The surface of the target that the binder covers is built largely from one long helix, whose exposed face alternates greasy and aromatic side chains with lysines. Beside it lie strands with small hydrophobic patches and loops that carry acidic residues. The target is a phage resistance protein from Lacticaseibacillus, and the binder is a 70-residue bundle of three helices. All structures and outcomes here are computed from models and interface scores; none is measured by experiment.

Target sequence: MPRKSRKMPYKKIIAIYCEGESEKAYFKMLKRKYHAANVHVHSPKLVITSVGLSGMSLLKKAFQKVQRLKSNEQAEEVYVVFDRDSLGPSEIADCRRFAMQHNMSIISQMSILKSGS

Starting binder sequence: SEEEEIRRTLAEIHKTMAKVFPDPKIREGFERSAKEPVERAMRELGFSKKKALRLGLAFLLIILRVLQNQ

Co-folded model of the target and the binder:
Amino acid sequence: MPRKSRKMPYKKIIAIYCEGESEKAYFKMLKRKYHAANVHVHSPKLVITSVGLSGMSLLKKAFQKVQRLKSNEQAEEVYVVFDRDSLGPSEIADCRRFAMQHNMSIISQMSILKSGS
Amino acid sequence: SEEEEIRRTLAEIHKTMAKVFPDPKIREGFERSAKEPVERAMRELGFSKKKALRLGLAFLLIILRVLQNQ
């Protein structure tokens, strides 16, 4: 067969699950600005979904949503973003374990302004 | 510690950014592109500056990791 691909061009899908509509709206603003700056001219499709949950509940719901994706919607990578400040060490460890078991990456809130600029 | 984790994350971002975008003008444009969304998030979504920058860096980290894997 002269070619293996049937369709032009297949974009990799990256799923981002977040807590609420405010976070989703913010990520969409960033996505639009980075697209305009040609940051991801060759970048994959970013699918941003707000869940209305946090912590372990968000992780479990994100996994459920991932399992329901159609074959043409399958995400190459799954990121889950939530605020860790209210979680104890054992809760954080449980979240990490669940994410590892289901091939999801947690991006936690970080304090990056301590030193200023 | 949290401070050490932040330092490692910033170092990863700077290293990956330079690898993915070797032209410093592109890197400067990338930084400028985030300014308006940060300001809008504070004004329109009620984010603290700290929250807007944290989430902005989280999103940037995702983008860089994705681009590095291409």

In the starting model, binder helices 2 and 3 do most of the work. Phe59 sits among the target's Phe27, Leu30, Tyr34 and Leu46, while Leu45 and Phe47 lie against the target's Tyr26. Around this greasy center, the binder's Lys51 pairs with the target's Glu23, Arg54 with Asp85, and Glu36 with Lys33. This is the first best design so far, and each variant below is compared with whichever design holds that place at the time.

In the variant with alanine in place of Leu45 and arginine in place of Phe47, predicted recognition of the target is far poorer than in the best design so far. Leu45, on helix 2, rests on the target's Ser22 and Tyr26; Phe47, in the loop that follows, covers Ser22, Glu23 and Tyr26. The altered binder has no reliably modelled placement, so new contacts cannot be read. Both mutations remove hydrophobic bulk beside Tyr26, which probably hurts, though their shares cannot be separated. The design is unchanged.

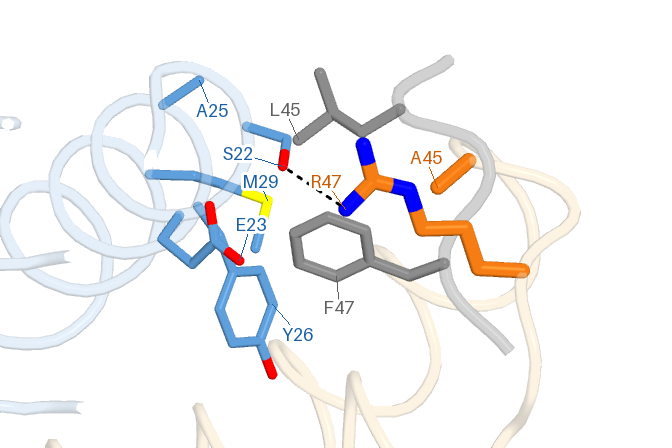
Alanine in place of Leu45 and arginine in place of Phe47, with the old side chains gray, the new ones orange and the target's Ser22, Glu23 and Tyr26 among the residues in blue. Each close-up shows one of several predicted models, with close polar atoms joined by dashes; the discussion ignores those that don't recur across predictions.

With leucine in place of Glu2, aspartate in place of Glu3 and lysine in place of Arg40, predicted binding holds about steady versus the best design so far, and the mutations are not kept. Positions 2 and 3, at the start of helix 1, have no firm contact before or after. On helix 2, Arg40 lies against the target's Met29, near the like-charged Arg32. Lysine keeps both the positive charge and the Met29 contact, which may be why little changes.

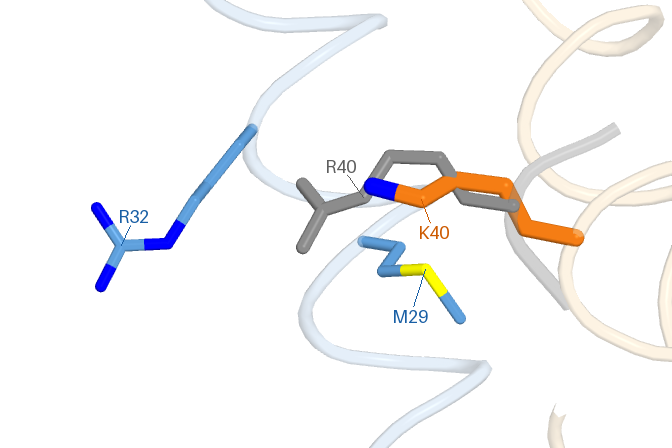
Lysine in place of Arg40, shown with the target's Met29 and Arg32.

The binder is next altered by tyrosine in place of Val66, near the end of helix 3. Its predicted grip on the target is kept about as it was, and valine stays. Val66 touches the target's Ile14 and Pro44. Tyrosine reaches further, adding contacts with Lys12, His42 and Ser43 and a hydrogen bond to His42. Elsewhere, however, the binder's Ile6 loses Ile112, and Phe21 and Phe30 lose Val39, so the gains may simply be offset.

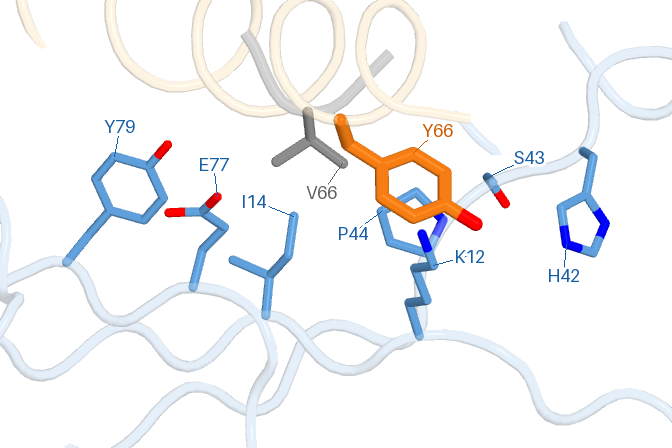
Tyrosine in place of Val66, shown with the target's Lys12, Ile14, His42, Ser43 and Pro44.

In the variant with glutamate in place of Val38, on helix 2, predicted recognition of the target is improved over the best design so far, and the mutation is carried forward. The local contacts do not explain this: both side chains only graze the target's Tyr26. Nearby, the binder's Pro37 gains Tyr26, Leu45 gains Met29 and Leu55 gains Glu23, while Ile6, Phe21 and Phe30 each lose a contact. The mutation stands alone here, so the gain belongs to it, even if its mechanism stays open.

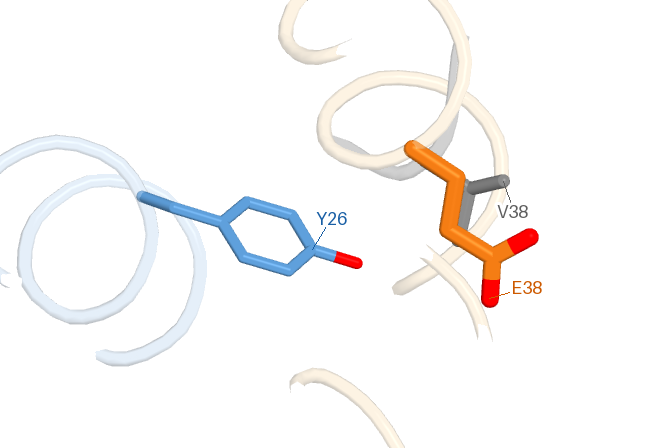
Glutamate in place of Val38, shown with the target's Tyr26.

With histidine in place of both Arg40 and Ala41 and isoleucine in place of Gly56, predicted binding holds about steady versus the best design so far, and none of the three is kept. His40 loses Met29 on the target, whereas His41 gives up Tyr26 and takes Met29 instead. On helix 3, Gly56 only brushes Tyr26 and Leu30; isoleucine settles against both. The binder also shifts, and its Glu36 loses the salt bridge with Lys33. Added hydrophobic contact at position 56 may be balanced by these losses.

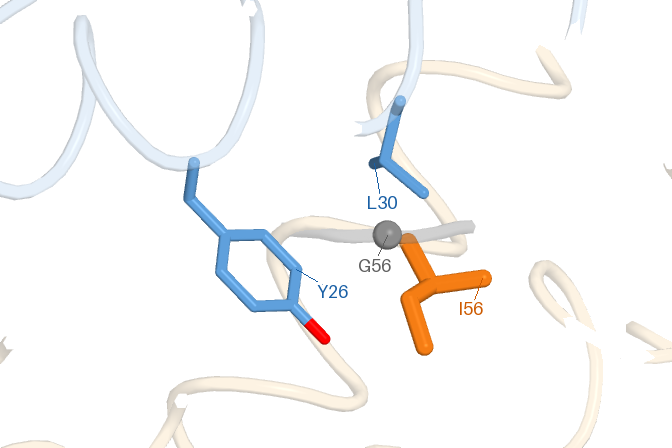
Isoleucine in place of Gly56, shown with the target's Tyr26 and Leu30.

The binder is then altered by tryptophan in place of Glu12 and lysine in place of Ile26. Its predicted grip on the target is thereby tightened, and both mutations are carried forward. The contacts give no clear reason. Glu12, on helix 1, had a salt bridge with the target's Lys114, and tryptophan shows no steady contact in its place. Ile26, at the start of helix 2, only grazed Asn38 and His40, and lysine touches nothing firmly. The one new contact is between the binder's Arg54 and Gln109. Neither mutation can claim the gain alone.

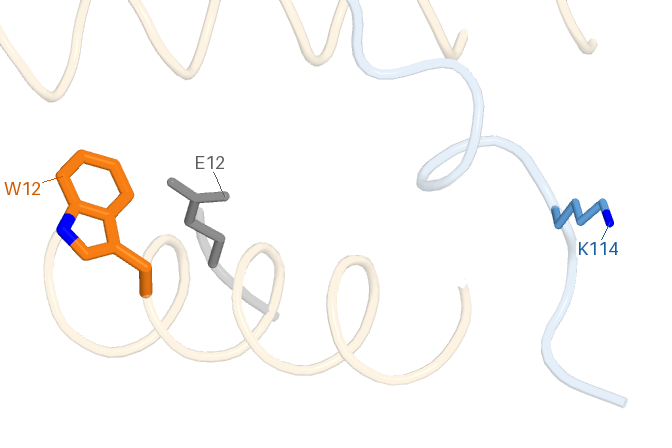
Tryptophan in place of Glu12, shown with the target's Lys114.

In the variant with lysine in place of Glu38 and glutamine in place of Arg54, predicted recognition of the target is poorer than in the best design so far, and both are dropped. Lys38 still only grazes Tyr26. On helix 3, Arg54 lies against the target's Asp83, Gln109 and Met110, and glutamine keeps only Gln109. A neutral side chain cannot offer acidic Asp83 the charge that arginine does, a likely part of the loss, but the reversed charge at position 38 may also matter.

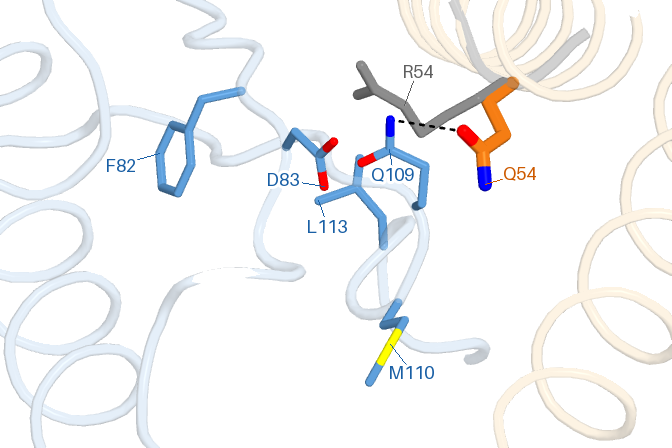
Glutamine in place of Arg54, shown with the target's Asp83, Gln109 and Met110.

With lysine in place of Arg40 and glutamate in place of Leu53, predicted binding holds about steady versus the best design so far, and neither is carried forward. Lys40 again keeps its contact with the target's Met29. Leu53, on helix 3, merely grazes Leu113, and Glu53 merely grazes Ile112. With so little contact to lose at position 53, even a change from greasy to charged seems to cost little.

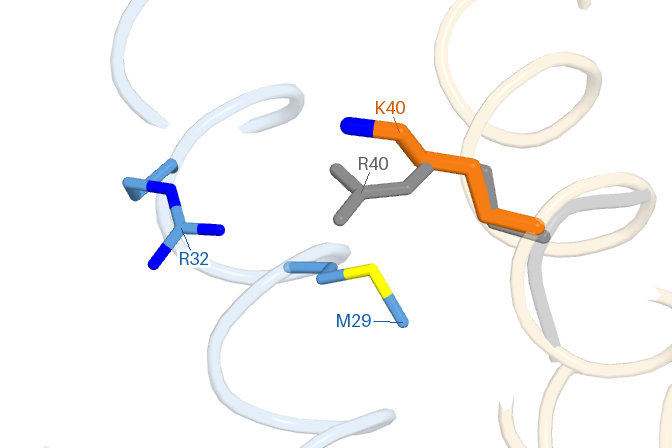
Lysine in place of Arg40, shown with the target's Met29 and Arg32.

The binder is altered by valine in place of Phe30, isoleucine in place of Arg54 and phenylalanine in place of Ile63. Its predicted grip on the target is thereby greatly loosened, and the design stays as it was. Val30 still touches Tyr34 and adds Lys33, and Phe63 packs against Tyr34. Ile54 keeps Gln109 but loses Asp83 and Met110. The whole binder shifts, and Ser33, Ala34 and Glu36 lose target contacts. Losing arginine's charge near Asp83 may contribute, but the three mutations cannot be told apart.

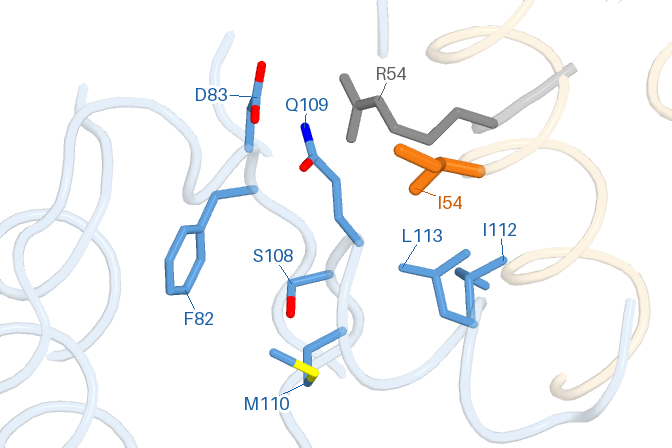
Isoleucine in place of Arg54, shown with the target's Asp83, Gln109 and Met110.

In the variant with tyrosine in place of Lys51 and aspartate in place of Ala52, both on helix 3, predicted recognition of the target is far poorer than in the best design so far, and both are rejected. Lys51 forms a salt bridge with the target's Glu23, while the backbone of Ala52 hydrogen-bonds to Tyr26. The model no longer settles on a dependable placement. Tyrosine cannot supply the positive charge that Glu23 had, a probable cost, though the aspartate may be just as harmful.

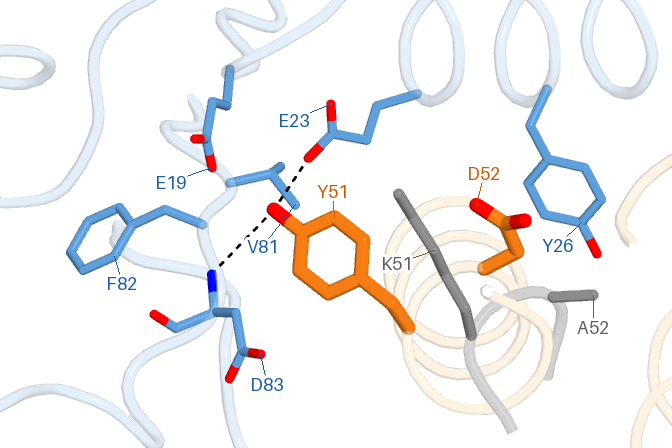
Tyrosine in place of Lys51 and aspartate in place of Ala52, shown with the target's Glu23 and Tyr26.

With glutamate in place of Gly56, aspartate in place of Phe59 and histidine in place of Leu67, predicted binding deteriorates sharply versus the best design so far, and none is kept. Phe59 touches the target's Ile16, Phe27, Leu30, Lys31, Tyr34 and Leu46; Asp59 holds only Phe27 and Leu30. Glu56 still just grazes Tyr26 and Leu30, and position 67 has no firm contact either way. A small charged side chain in a greasy pocket is the likeliest trouble, but the trio was not separated.

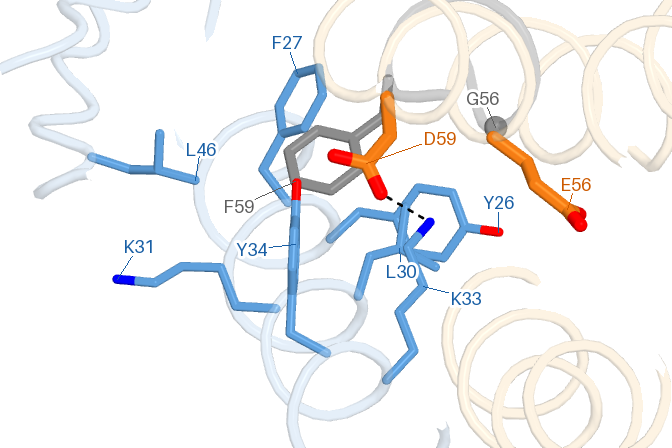
Aspartate in place of Phe59 and glutamate in place of Gly56, shown with the target's Phe27, Leu30, Tyr34 and Leu46.

The binder is altered by alanine in place of Glu36, glutamate in place of Leu45 and alanine in place of Val66. Its predicted grip on the target is thereby greatly loosened, and all three are set aside. Ala36 loses both packing and salt bridge with Lys33. Glu45 keeps Ser22 but loses Ala25, Tyr26 and Met29. Ala66 still touches Ile14 and Pro44, and its backbone hydrogen-bonds to Lys12. Charge placed among hydrophobic neighbors at position 45 is a plausible cause, not an isolated one.

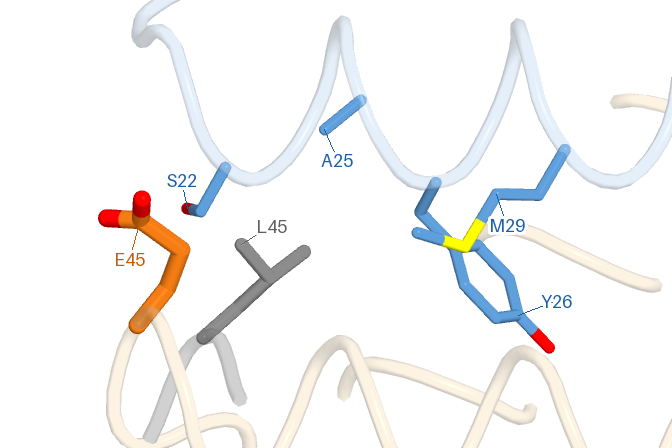
Glutamate in place of Leu45, shown with the target's Ser22, Ala25, Tyr26 and Met29.

In the variant with lysine in place of Arg40 and glycine in place of Ala41, predicted recognition of the target is far poorer than in the best design so far, and neither is carried forward. This time Lys40 loses Met29, and Gly41 loses Tyr26, only brushing Met29. The binder shifts, and Glu36 lets go of Lys33. Since lysine at position 40 also appears in two variants that held steady, the lost methyl group of Ala41 is the stronger suspect, though the pairing leaves doubt.

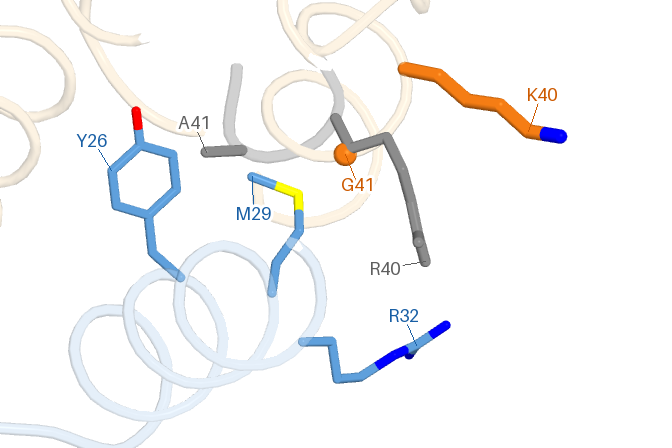
Lysine in place of Arg40 and glycine in place of Ala41, shown with the target's Tyr26, Met29 and Arg32.

With isoleucine in place of Leu45 and serine in place of Ala58, predicted binding deteriorates sharply versus the best design so far, and the design is again unchanged. Ile45 keeps Ala25 and Tyr26 and touches Ser22, but loses Met29. Ser58, on helix 3, grazes Val81 and Ile107 just as alanine did. The binder shifts, and Ser33, Ala34 and Glu36 lose contacts. Isoleucine's different shape may fit less well, but the added polarity of serine beside two greasy residues could also count.

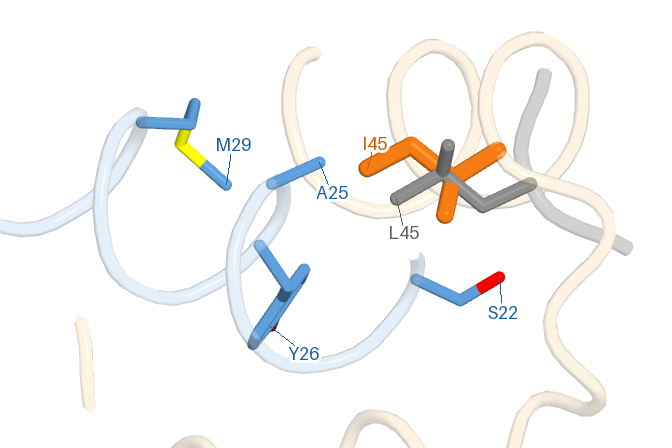
Isoleucine in place of Leu45, shown with the target's Ser22, Ala25, Tyr26 and Met29.

The binder is altered by lysine in place of Ala52, glutamine in place of Arg54 and valine in place of Arg65, all on helix 3. Its predicted grip on the target is thereby greatly loosened, and none is kept. Before the change, the backbone of Ala52 hydrogen-bonds to Tyr26, Arg54 meets Asp83, Gln109 and Met110, and Arg65 lies against Tyr79. Afterwards no trustworthy placement emerges. Two positive charges are lost from this face and one is added elsewhere on it, which may upset the pairing with acidic residues, but no single mutation can be blamed.

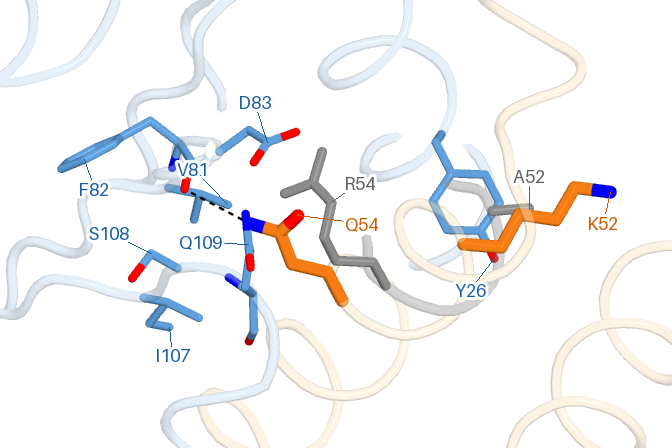
Glutamine in place of Arg54 and lysine in place of Ala52, shown with the target's Tyr26, Asp83 and Gln109.

In the variant with glutamate in place of Leu10 and leucine in place of both Pro37 and Gly56, predicted recognition of the target is improved over the best design so far, and all three are carried forward. Position 10, on helix 1, has no steady contact before or after. Leu37 keeps Met29, Leu30 and Lys33 while losing Tyr26, and Leu56 now packs against Leu30. Arg54 gains a salt bridge with Asp83, although Glu36 loses its own with Lys33. Extra hydrophobic contact with Leu30 may help, but the credit is shared.

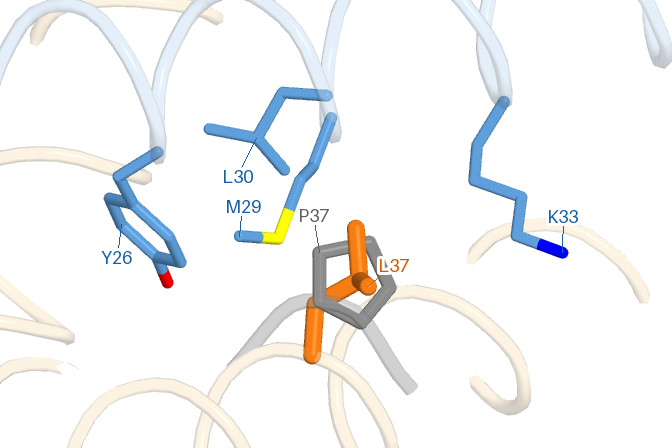
Leucine in place of Pro37, shown with the target's Tyr26, Met29, Leu30 and Lys33.

This last variant is the best design overall, and its predicted binding is far better than that of the start. It carries glutamate at positions 10 and 38, tryptophan at 12, lysine at 26 and leucine at 37 and 56. In its model, Trp12 now rests on the target's Ile112.

Final binder sequence: SEEEEIRRTEAWIHKTMAKVFPDPKKREGFERSAKELEERAMRELGFSKKKALRLLLAFLLIILRVLQNQ

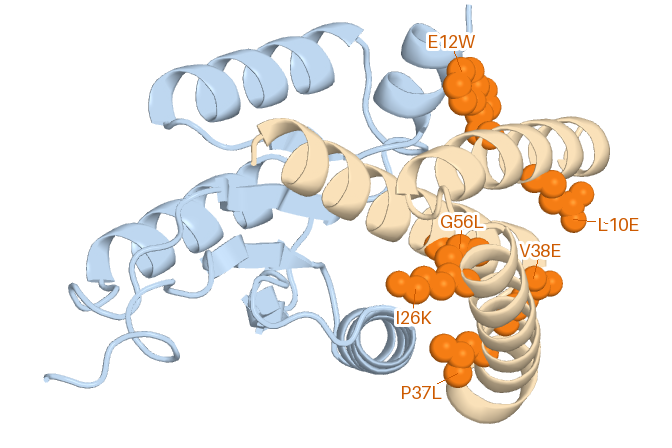
The whole final complex, with the target pale blue, the binder pale orange and the side chains that differ from the start as orange spheres.

What this target wants from a binder, as far as the predictions favor it, is a greasy center held by well-placed charges. Phe59 should stay large and aromatic to fill the space among Phe27, Leu30, Tyr34 and Leu46. Leucine is favored at position 45, beside Ala25 and Tyr26: alanine, glutamate and isoleucine all appear in much poorer variants, though always with other mutations. Leucine at 56 suits Leu30, while isoleucine there came with no net gain. Small alanines at 41 and 52 look worth keeping, the latter where the backbone meets Tyr26.

At the rim, the predictions favor positive side chains facing the target's acids: Lys51 toward Glu23, and Arg54 toward Asp83 and Asp85. Every variant that replaces Arg54 does worse, again in company. Position 40 tolerates lysine in two of three variants, and position 66 accepts either valine or tyrosine. Glutamate at 38 is the one improvement seen in isolation, yet its contacts do not say why. The things to avoid are acidic side chains in the greasy center, neutral ones opposite the target's acids, and confidence about any mutation that was only tried alongside others.